The target is the PpiC domain of foldase protein PrsA 2 from Streptococcus pyogenes serotype M3.

Target sequence: TPTMTAEIMQFEKEEDAKAALEAVKAEGADFAAIAKEKTIAADKKTTYTFDSGETTLPAEVVRAASGLKEGNRSEIITALDPATSKRTYHIIKVTK

Starting minibinder: SRIQALINAIFRQERKVRDALRAGSSPEKVQELQQILREFKQMLVDEIAYEARRRGIPGAAALN

Predicted complex (target, then binder):
Amino acid sequence: TPTMTAEIMQFEKEEDAKAALEAVKAEGADFAAIAKEKTIAADKKTTYTFDSGETTLPAEVVRAASGLKEGNRSEIITALDPATSKRTYHIIKVTK
Amino acid sequence: SRIQALINAIFRQERKVRDALRAGSSPEKVQELQQILREFKQMLVDEIAYEARRRGIPGAAALN
Repeated sequence: TPTMTAEIMQFEKEEDAKAALEAVKAEGADFAAIAKEKTIAADKKTTYTFDSGETTLPAEVVRAASGLKEGNRSEIITALDPATSKRTYHIIKVTK
Repeated sequence: SRIQALINAIFRQERKVRDALRAGSSPEKVQELQQILREFKQMLVDEIAYEARRRGIPGAAALN
């Protein structure tokens, strides 16, 4: 399966994801810069390279990214962690 | 595996719903717990379908 590269923002609160979504919708917005500023992912990681079999990202995120064309951005993707029952929120832009 | 993790999550969530009913928890609390259970069940269905599709895709790619 093809490998893709995507910028991914992660949030614990839906309101933070909504604010970030509005920021990236603004004219001239720089998705990568906003992602780096706002993501709560460990080490502020925002760039991910993976294929459809990826297991270190939430399955919801991998599936959403697999359905995007290069240059396209997702809506807010909600993931539910089976181990903890906690929700996380994500916005994805496929770049390669 | 993610399928096994989802099966385990469903069992745990069914217990949480049962315990909330026994404790006389509010209808709102029970509904919240039941919604999470429905989500895990849908996630399991989706994961099985995704795995089946992914396994079919490698065979198609090999023909190219």

All structures and binding outcomes here were predicted by computation, and none was measured in an assay.

The first design made the change F40W, and computed binding went down. Phe40, on the binder's second helix, had rested against the target's Leu80, Pro82 and Ser85. With tryptophan there, the binder could not be placed reliably, which suggested that the larger ring did not fit. The starting design remained the baseline.

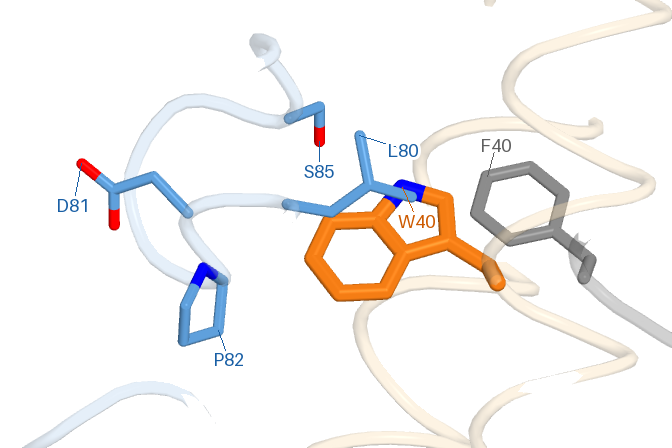
F40W beside target Leu80, Asp81, Pro82 and Ser85, with the old side chain in gray, the new one in orange and target residues in blue. Each close-up shows one of several predicted models, with close polar atoms joined by dashes; a bond that most other predictions lack is treated as absent in the text.

L6E/A9M/R12H/E39Q was a poorer predicted binder. On the first helix, Leu6 and Ala9 had covered target Pro82, and Arg12 had hydrogen-bonded to its backbone. On the second, Glu39 had touched Leu80 and formed a salt bridge with target Arg87. The variant had no dependable binding geometry, and no one change could be blamed.

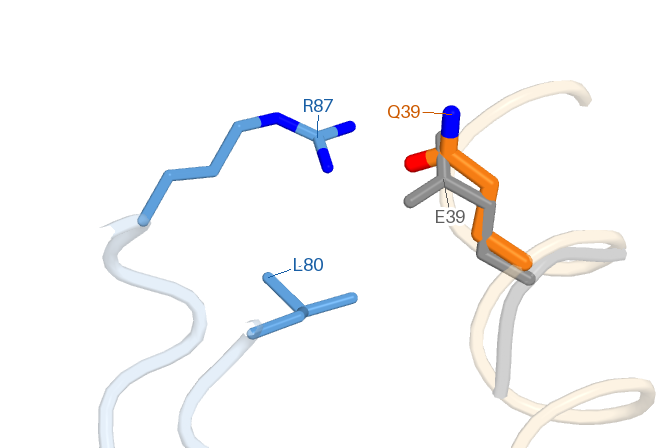
E39Q overlaid on the baseline's pose, with target Leu80 and Arg87.

With R54H, predicted affinity rose sharply, and this design became the baseline. Arg54, on the second helix, had only grazed target Ser52 and Gly53, and histidine made no lasting contact. The binder's Tyr50 also lost its hydrogen bond to the Ser52 backbone. These contacts did not explain the gain.

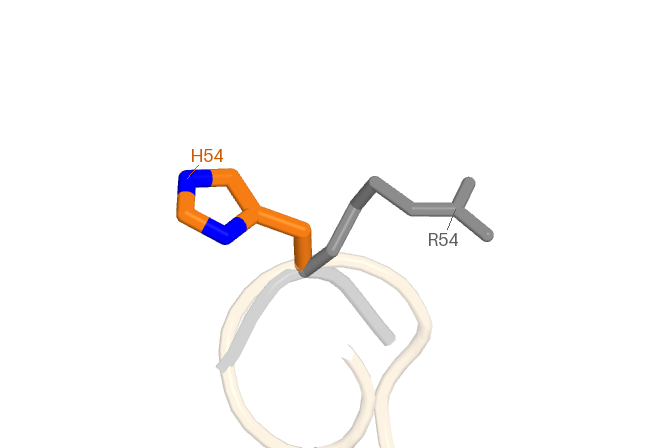
R54H with the earlier binder overlaid on the new pose and no target residue near enough to draw.

A5Q/E14R/D19E/H54R was predicted to be beneficial and was carried forward. Gln5 brushed target Pro82 just as alanine had, while positions 14 and 19, also on the first helix, and position 54 had no consistent target contact before or after. The binder's Glu39 regained the contact with Leu80 seen at the start, but the credit could not be assigned. Since Arg54 was back, histidine was evidently not required there.

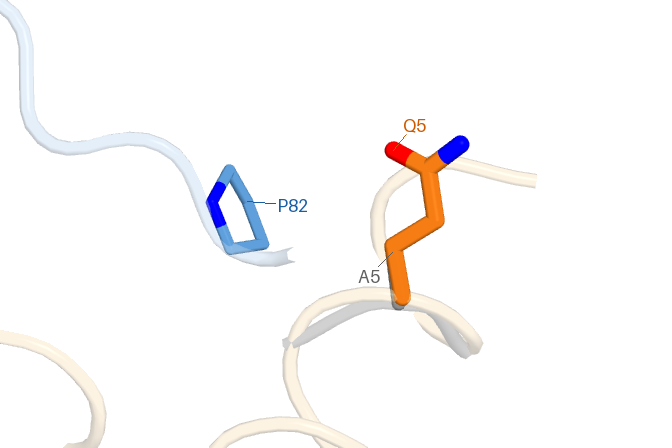
A5Q next to target Pro82.

A23S was predicted to be neutral, so the baseline stayed. Neither alanine nor serine at this first-helix position engaged the target, leaving the added hydroxyl with no partner across the interface.

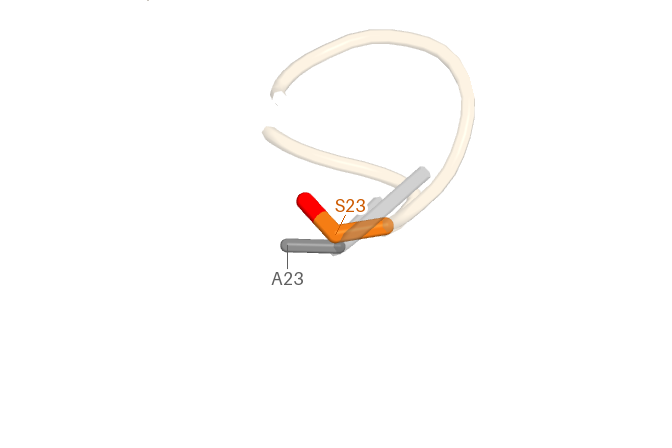
A23S, with no target residue close enough to show.

Computed binding went down steeply for A9V/E39W/F40V/Y50D. Binder Ala9 had met Pro82, Glu39 had reached Leu80 and Arg87, Phe40 had spanned Leu80, Asp81, Pro82 and Ser85, and Tyr50 had lain against Arg63 on a target helix. Two contacting rings and a salt-bridging acid were removed together, and the binder's position became uncertain.

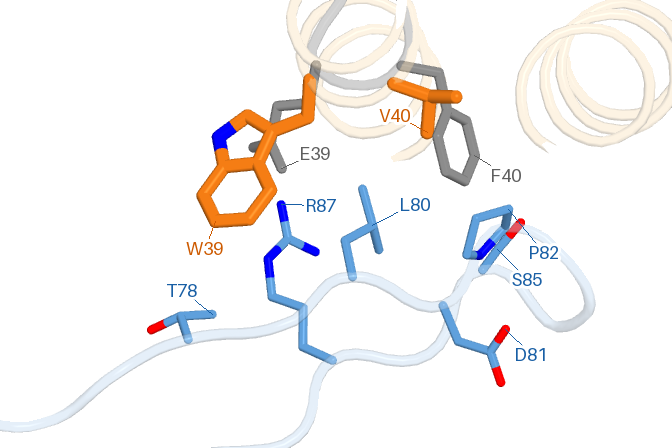
E39W and F40V overlaid on the baseline's pose, with target residues including Leu80, Pro82, Ser85 and Arg87.

R2M/A9D/R12I/M43Y was a much poorer predicted binder. Arg2, at the start of the first helix, had touched target Ala59 and paired with Glu60, while Met43 on the second helix had contacted Leu80. Ala9 and Arg12 had both engaged Pro82. No trustworthy complex emerged. Losing the arginines' polar bonds, putting a charge against proline or crowding Leu80 could each have contributed.

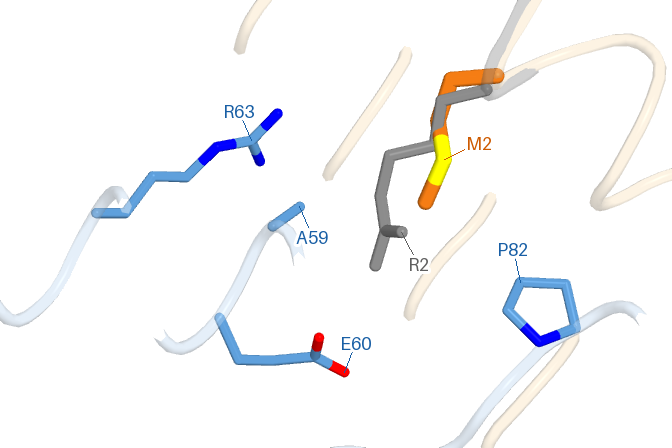
R2M overlaid on the baseline's pose, with target Ala59, Glu60, Arg63 and Pro82.

Predicted affinity rose with E39D, which joined the baseline. Aspartate kept the salt bridge to target Arg87 and gave up glutamate's contact with Leu80. The charge pair therefore seemed to be the useful part of this position, and the shorter side chain may have held it with less flexibility to lose on binding.

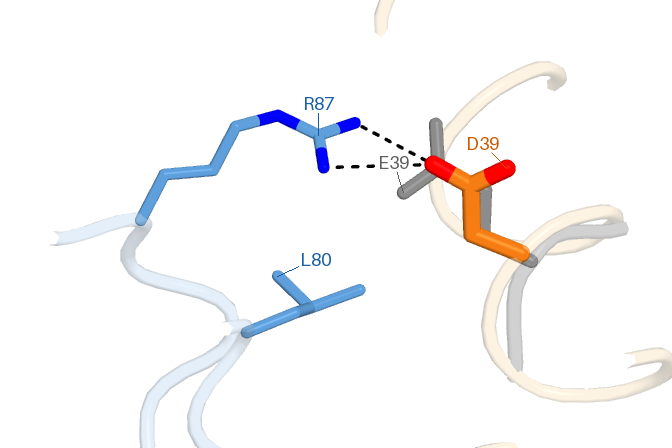
E39D with target Leu80 and Arg87.

Y50N was predicted to be strongly deleterious. Tyrosine had lain against target Arg63, whereas asparagine hardly reached it. Two other salt bridges also disappeared, from binder Arg2 to Glu60 and from binder Glu47 to Arg63. An aromatic ring offers arginine a broad surface, and this one may have steadied the surrounding charge pairs too.

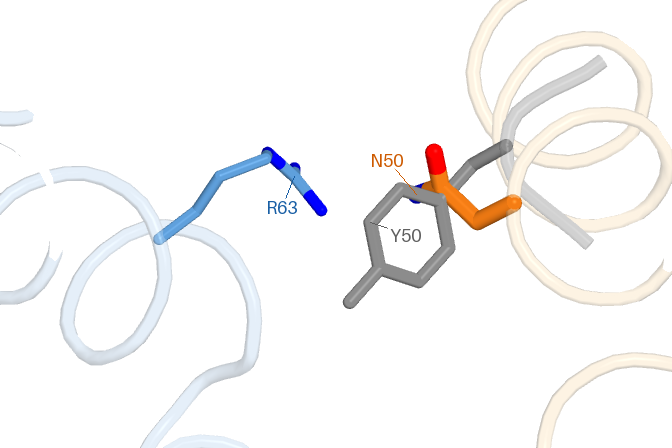
Y50N beside target Arg63.

E47D sent computed binding far down. Both acids at this second-helix position formed a salt bridge with target Arg63, so the contacts alone did not account for the loss. Possibly aspartate reached its partner only with poorer geometry. The same shortening that had helped at position 39 did not transfer here.

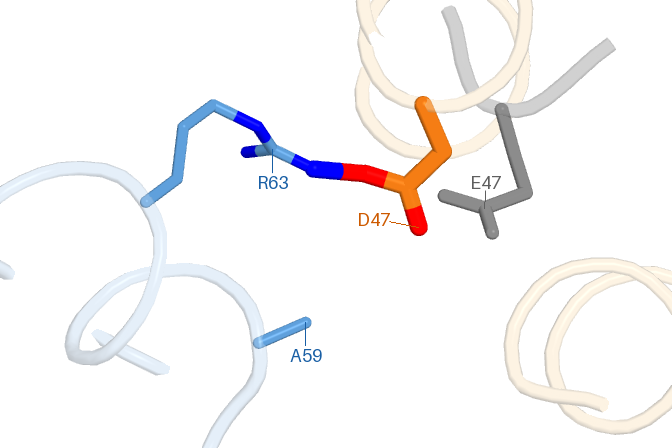
E47D with target Ala59 and Arg63.

For Q4R/R14E/Q34E/D39E, predicted affinity fell. Binder positions 4 and 14 on the first helix and 34 on the second had no stable target contacts in either form. Glu39 kept the Arg87 bridge and touched Leu80 again. The result agreed with the earlier preference for aspartate, although the other changes altered the binder's charge and could have mattered.

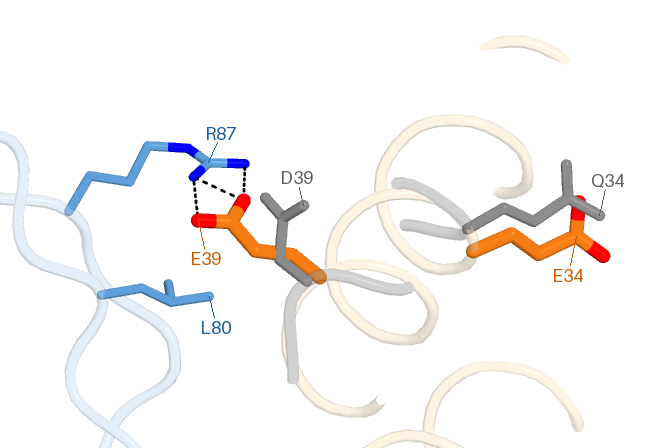
D39E and Q34E, shown with target Leu80 and Arg87.

R12V/K16L/M43I/Y50F was a far poorer predicted binder, and it sat differently on the target. Val12 lost arginine's hydrogen bonds to the Pro82 backbone and Ser85, and Leu16 lost lysine's faint contact with Thr84 and Ser85. Ile43 touched Glu60 as well as Leu80, and Phe50 spread over Ser52, Val62, Arg63 and Ser66.

In that arrangement, binder Arg2 left Glu60 for Thr55 and the Leu57 backbone, and binder Asp46 met Arg63. The added contacts apparently did not make up for the lost polar bonds, though the changes could not be separated.

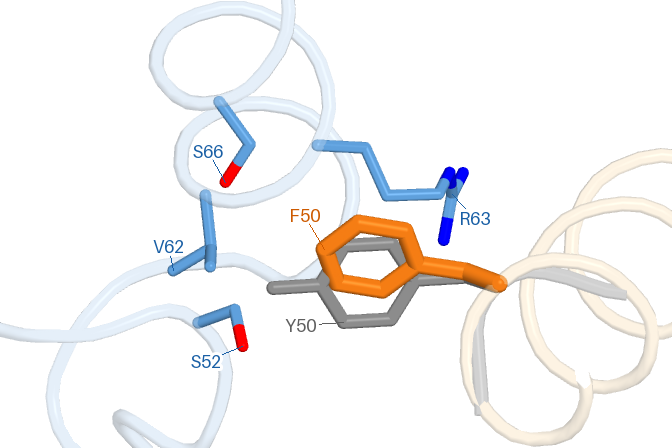
Y50F with target Ser52, Val62, Arg63 and Ser66, the earlier binder overlaid on the new pose.

R12A on its own was predicted to be deleterious. Alanine could reach neither the Pro82 backbone nor Ser85, and it made no replacement contact. This supported a role for arginine as a long hydrogen-bond donor to the target's loop and the strand just beyond it.

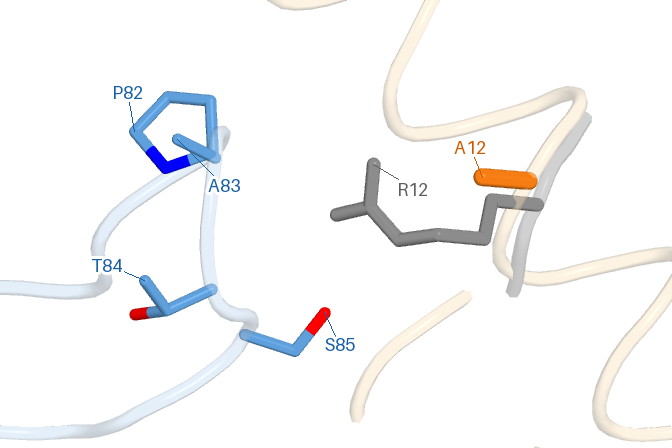
R12A facing target Pro82, Ala83, Thr84 and Ser85.

With A9V, computed binding went down markedly. Alanine's methyl group had sat against target Pro82, and with valine the model found no convincing placement. There was probably little spare room between the first helix and the proline ring, and valine's branching also suits helices less well. This change alone could have accounted for the drop in the earlier combination containing it.

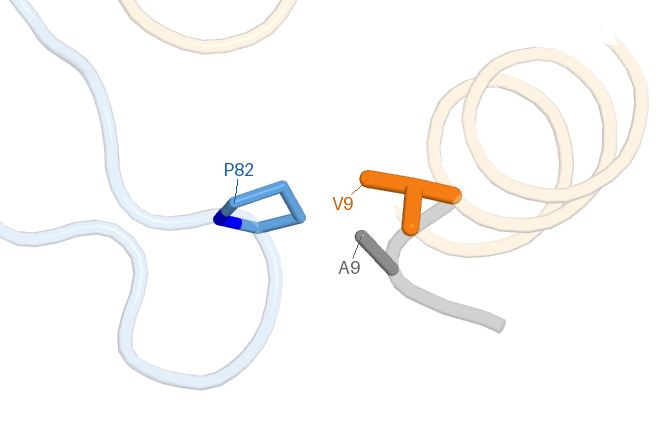
A9V against target Pro82.

Predicted affinity fell with R2Y. Tyrosine kept the contact with target Ala59 but lost the Glu60 salt bridge. It also removed a positive charge from beside target Arg63, and binder Gln5 settled closer against Pro82. The bridge seemed to be worth more than those compensations.

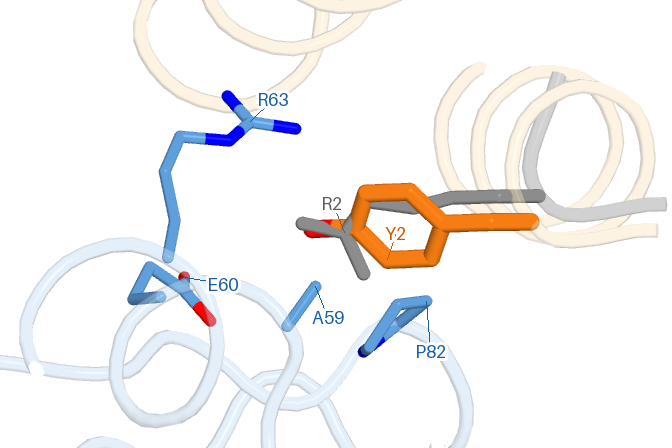
R2Y with target Ala59, Glu60, Arg63 and Pro82.

D39Y made a much poorer predicted binder. Aspartate's salt bridge to target Arg87 had no equivalent in a bulky neutral ring, and the binding mode was no longer well defined. The site appeared to favor a compact acid, although charge and size had changed together.

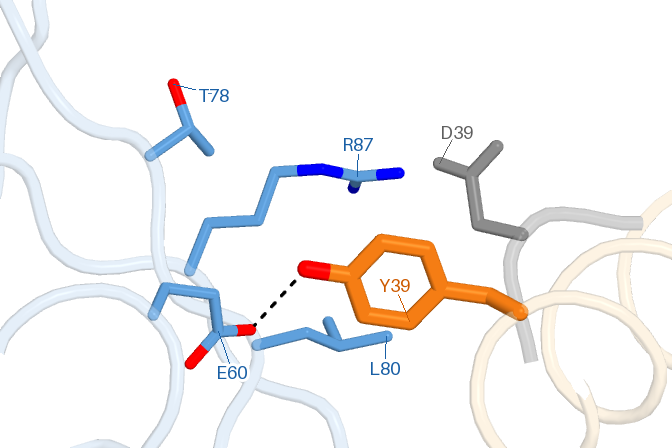
D39Y with target Glu60, Thr78, Leu80 and Arg87.

R2W was predicted to be highly deleterious. Tryptophan touched target Ala59 and reached Pro82 as well, but like tyrosine it could not form the salt bridge with Glu60. Extra nonpolar surface again seemed a poor substitute for the charge pair. The contacts did not show why tryptophan fared worse than tyrosine.

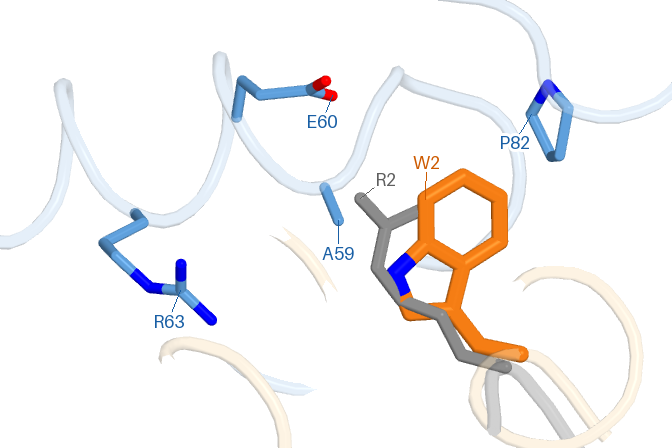
R2W with target Ala59, Glu60, Arg63 and Pro82.

Computed binding dropped a long way for R2Q/L6W/F40I/Y50F. The changes removed the charge facing target Glu60, enlarged the leucine against Pro82, took away the ring spanning Leu80 to Ser85, and stripped the hydroxyl from the ring beside Arg63. The resulting complex was too uncertain to read contacts from, so the individual costs remained unknown.

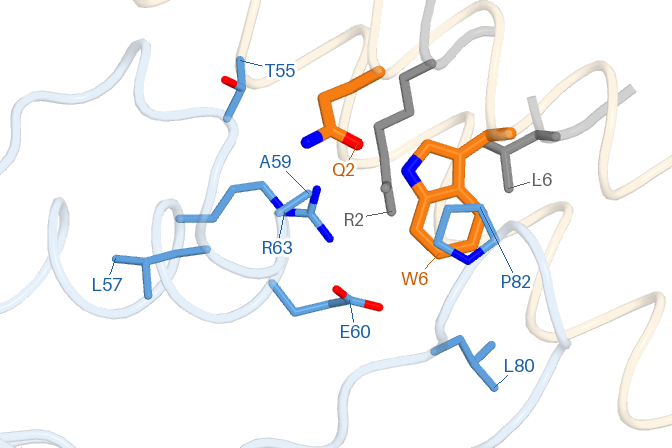
R2Q and L6W with target residues including Ala59, Glu60, Arg63 and Pro82.

With R2K/K16E/D39N/E47Q, predicted affinity fell heavily. Binder Asp39 and Glu47 had paired with target Arg87 and Arg63, Arg2 had paired with Glu60, and Lys16 had skimmed Thr84 and Ser85. No reliable docking remained. Turning both acids into neutral amides was a plausible cause, but the effects of lysine at 2 and the charge reversal at 16 were not isolated.

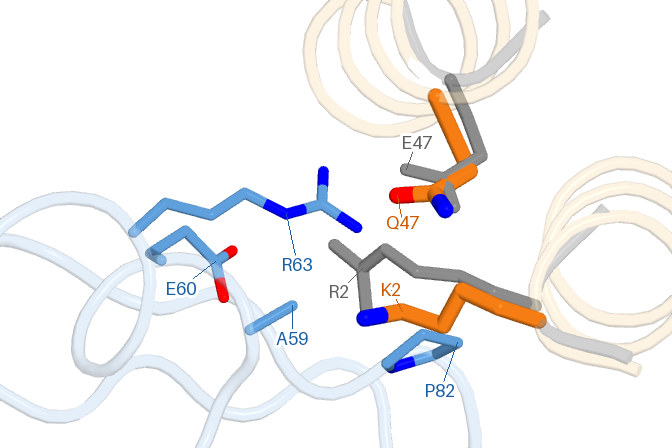
R2K and E47Q overlaid on the baseline's pose, with target Ala59, Glu60, Arg63 and Pro82.

The best design overall was the baseline established by E39D, which differed from the start by A5Q/E14R/D19E/E39D. It was a far better predicted binder than the starting design, and its interface was modelled with confidence.

Final sequence: SRIQQLINAIFRQRRKVREALRAGSSPEKVQELQQILRDFKQMLVDEIAYEARRRGIPGAAALN

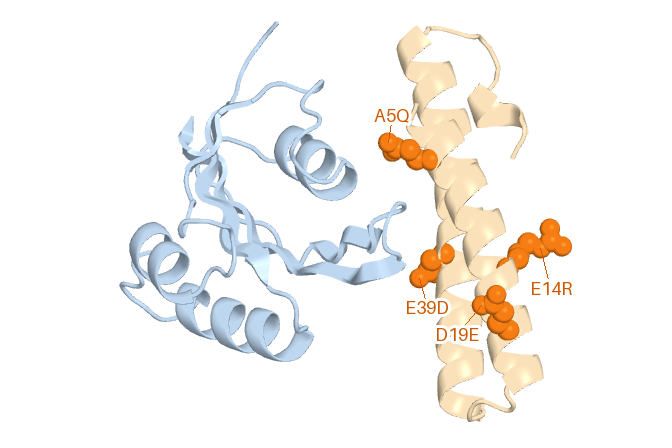
The whole final complex, with the target in pale blue, the binder in pale orange and side chains that differ from the start as orange spheres.

The predictions favored a closely fitted nonpolar center around target Leu80 and Pro82. Binder Leu6 and Ala9 met the proline, Ile36 and Met43 met the leucine, and Phe40 spanned both. Position 9 needed to stay small, and position 40 preferred phenylalanine to tryptophan. Leu6, Ile36 and Met43 were never changed alone, so their preferences were less certain.

Around that center, the predictions favored specific polar partners: arginine at binder position 2 for target Glu60, arginine at 12 for the Pro82 backbone and Ser85, aspartate at 39 for Arg87, and glutamate at 47 with tyrosine at 50 for Arg63. Binder Gln13 added another hydrogen bond to Ser85. The changes to avoid were extra bulk at 9 or 40, aromatic rings in place of the charges at 2 or 39, and shorter side chains at 12, 47 or 50.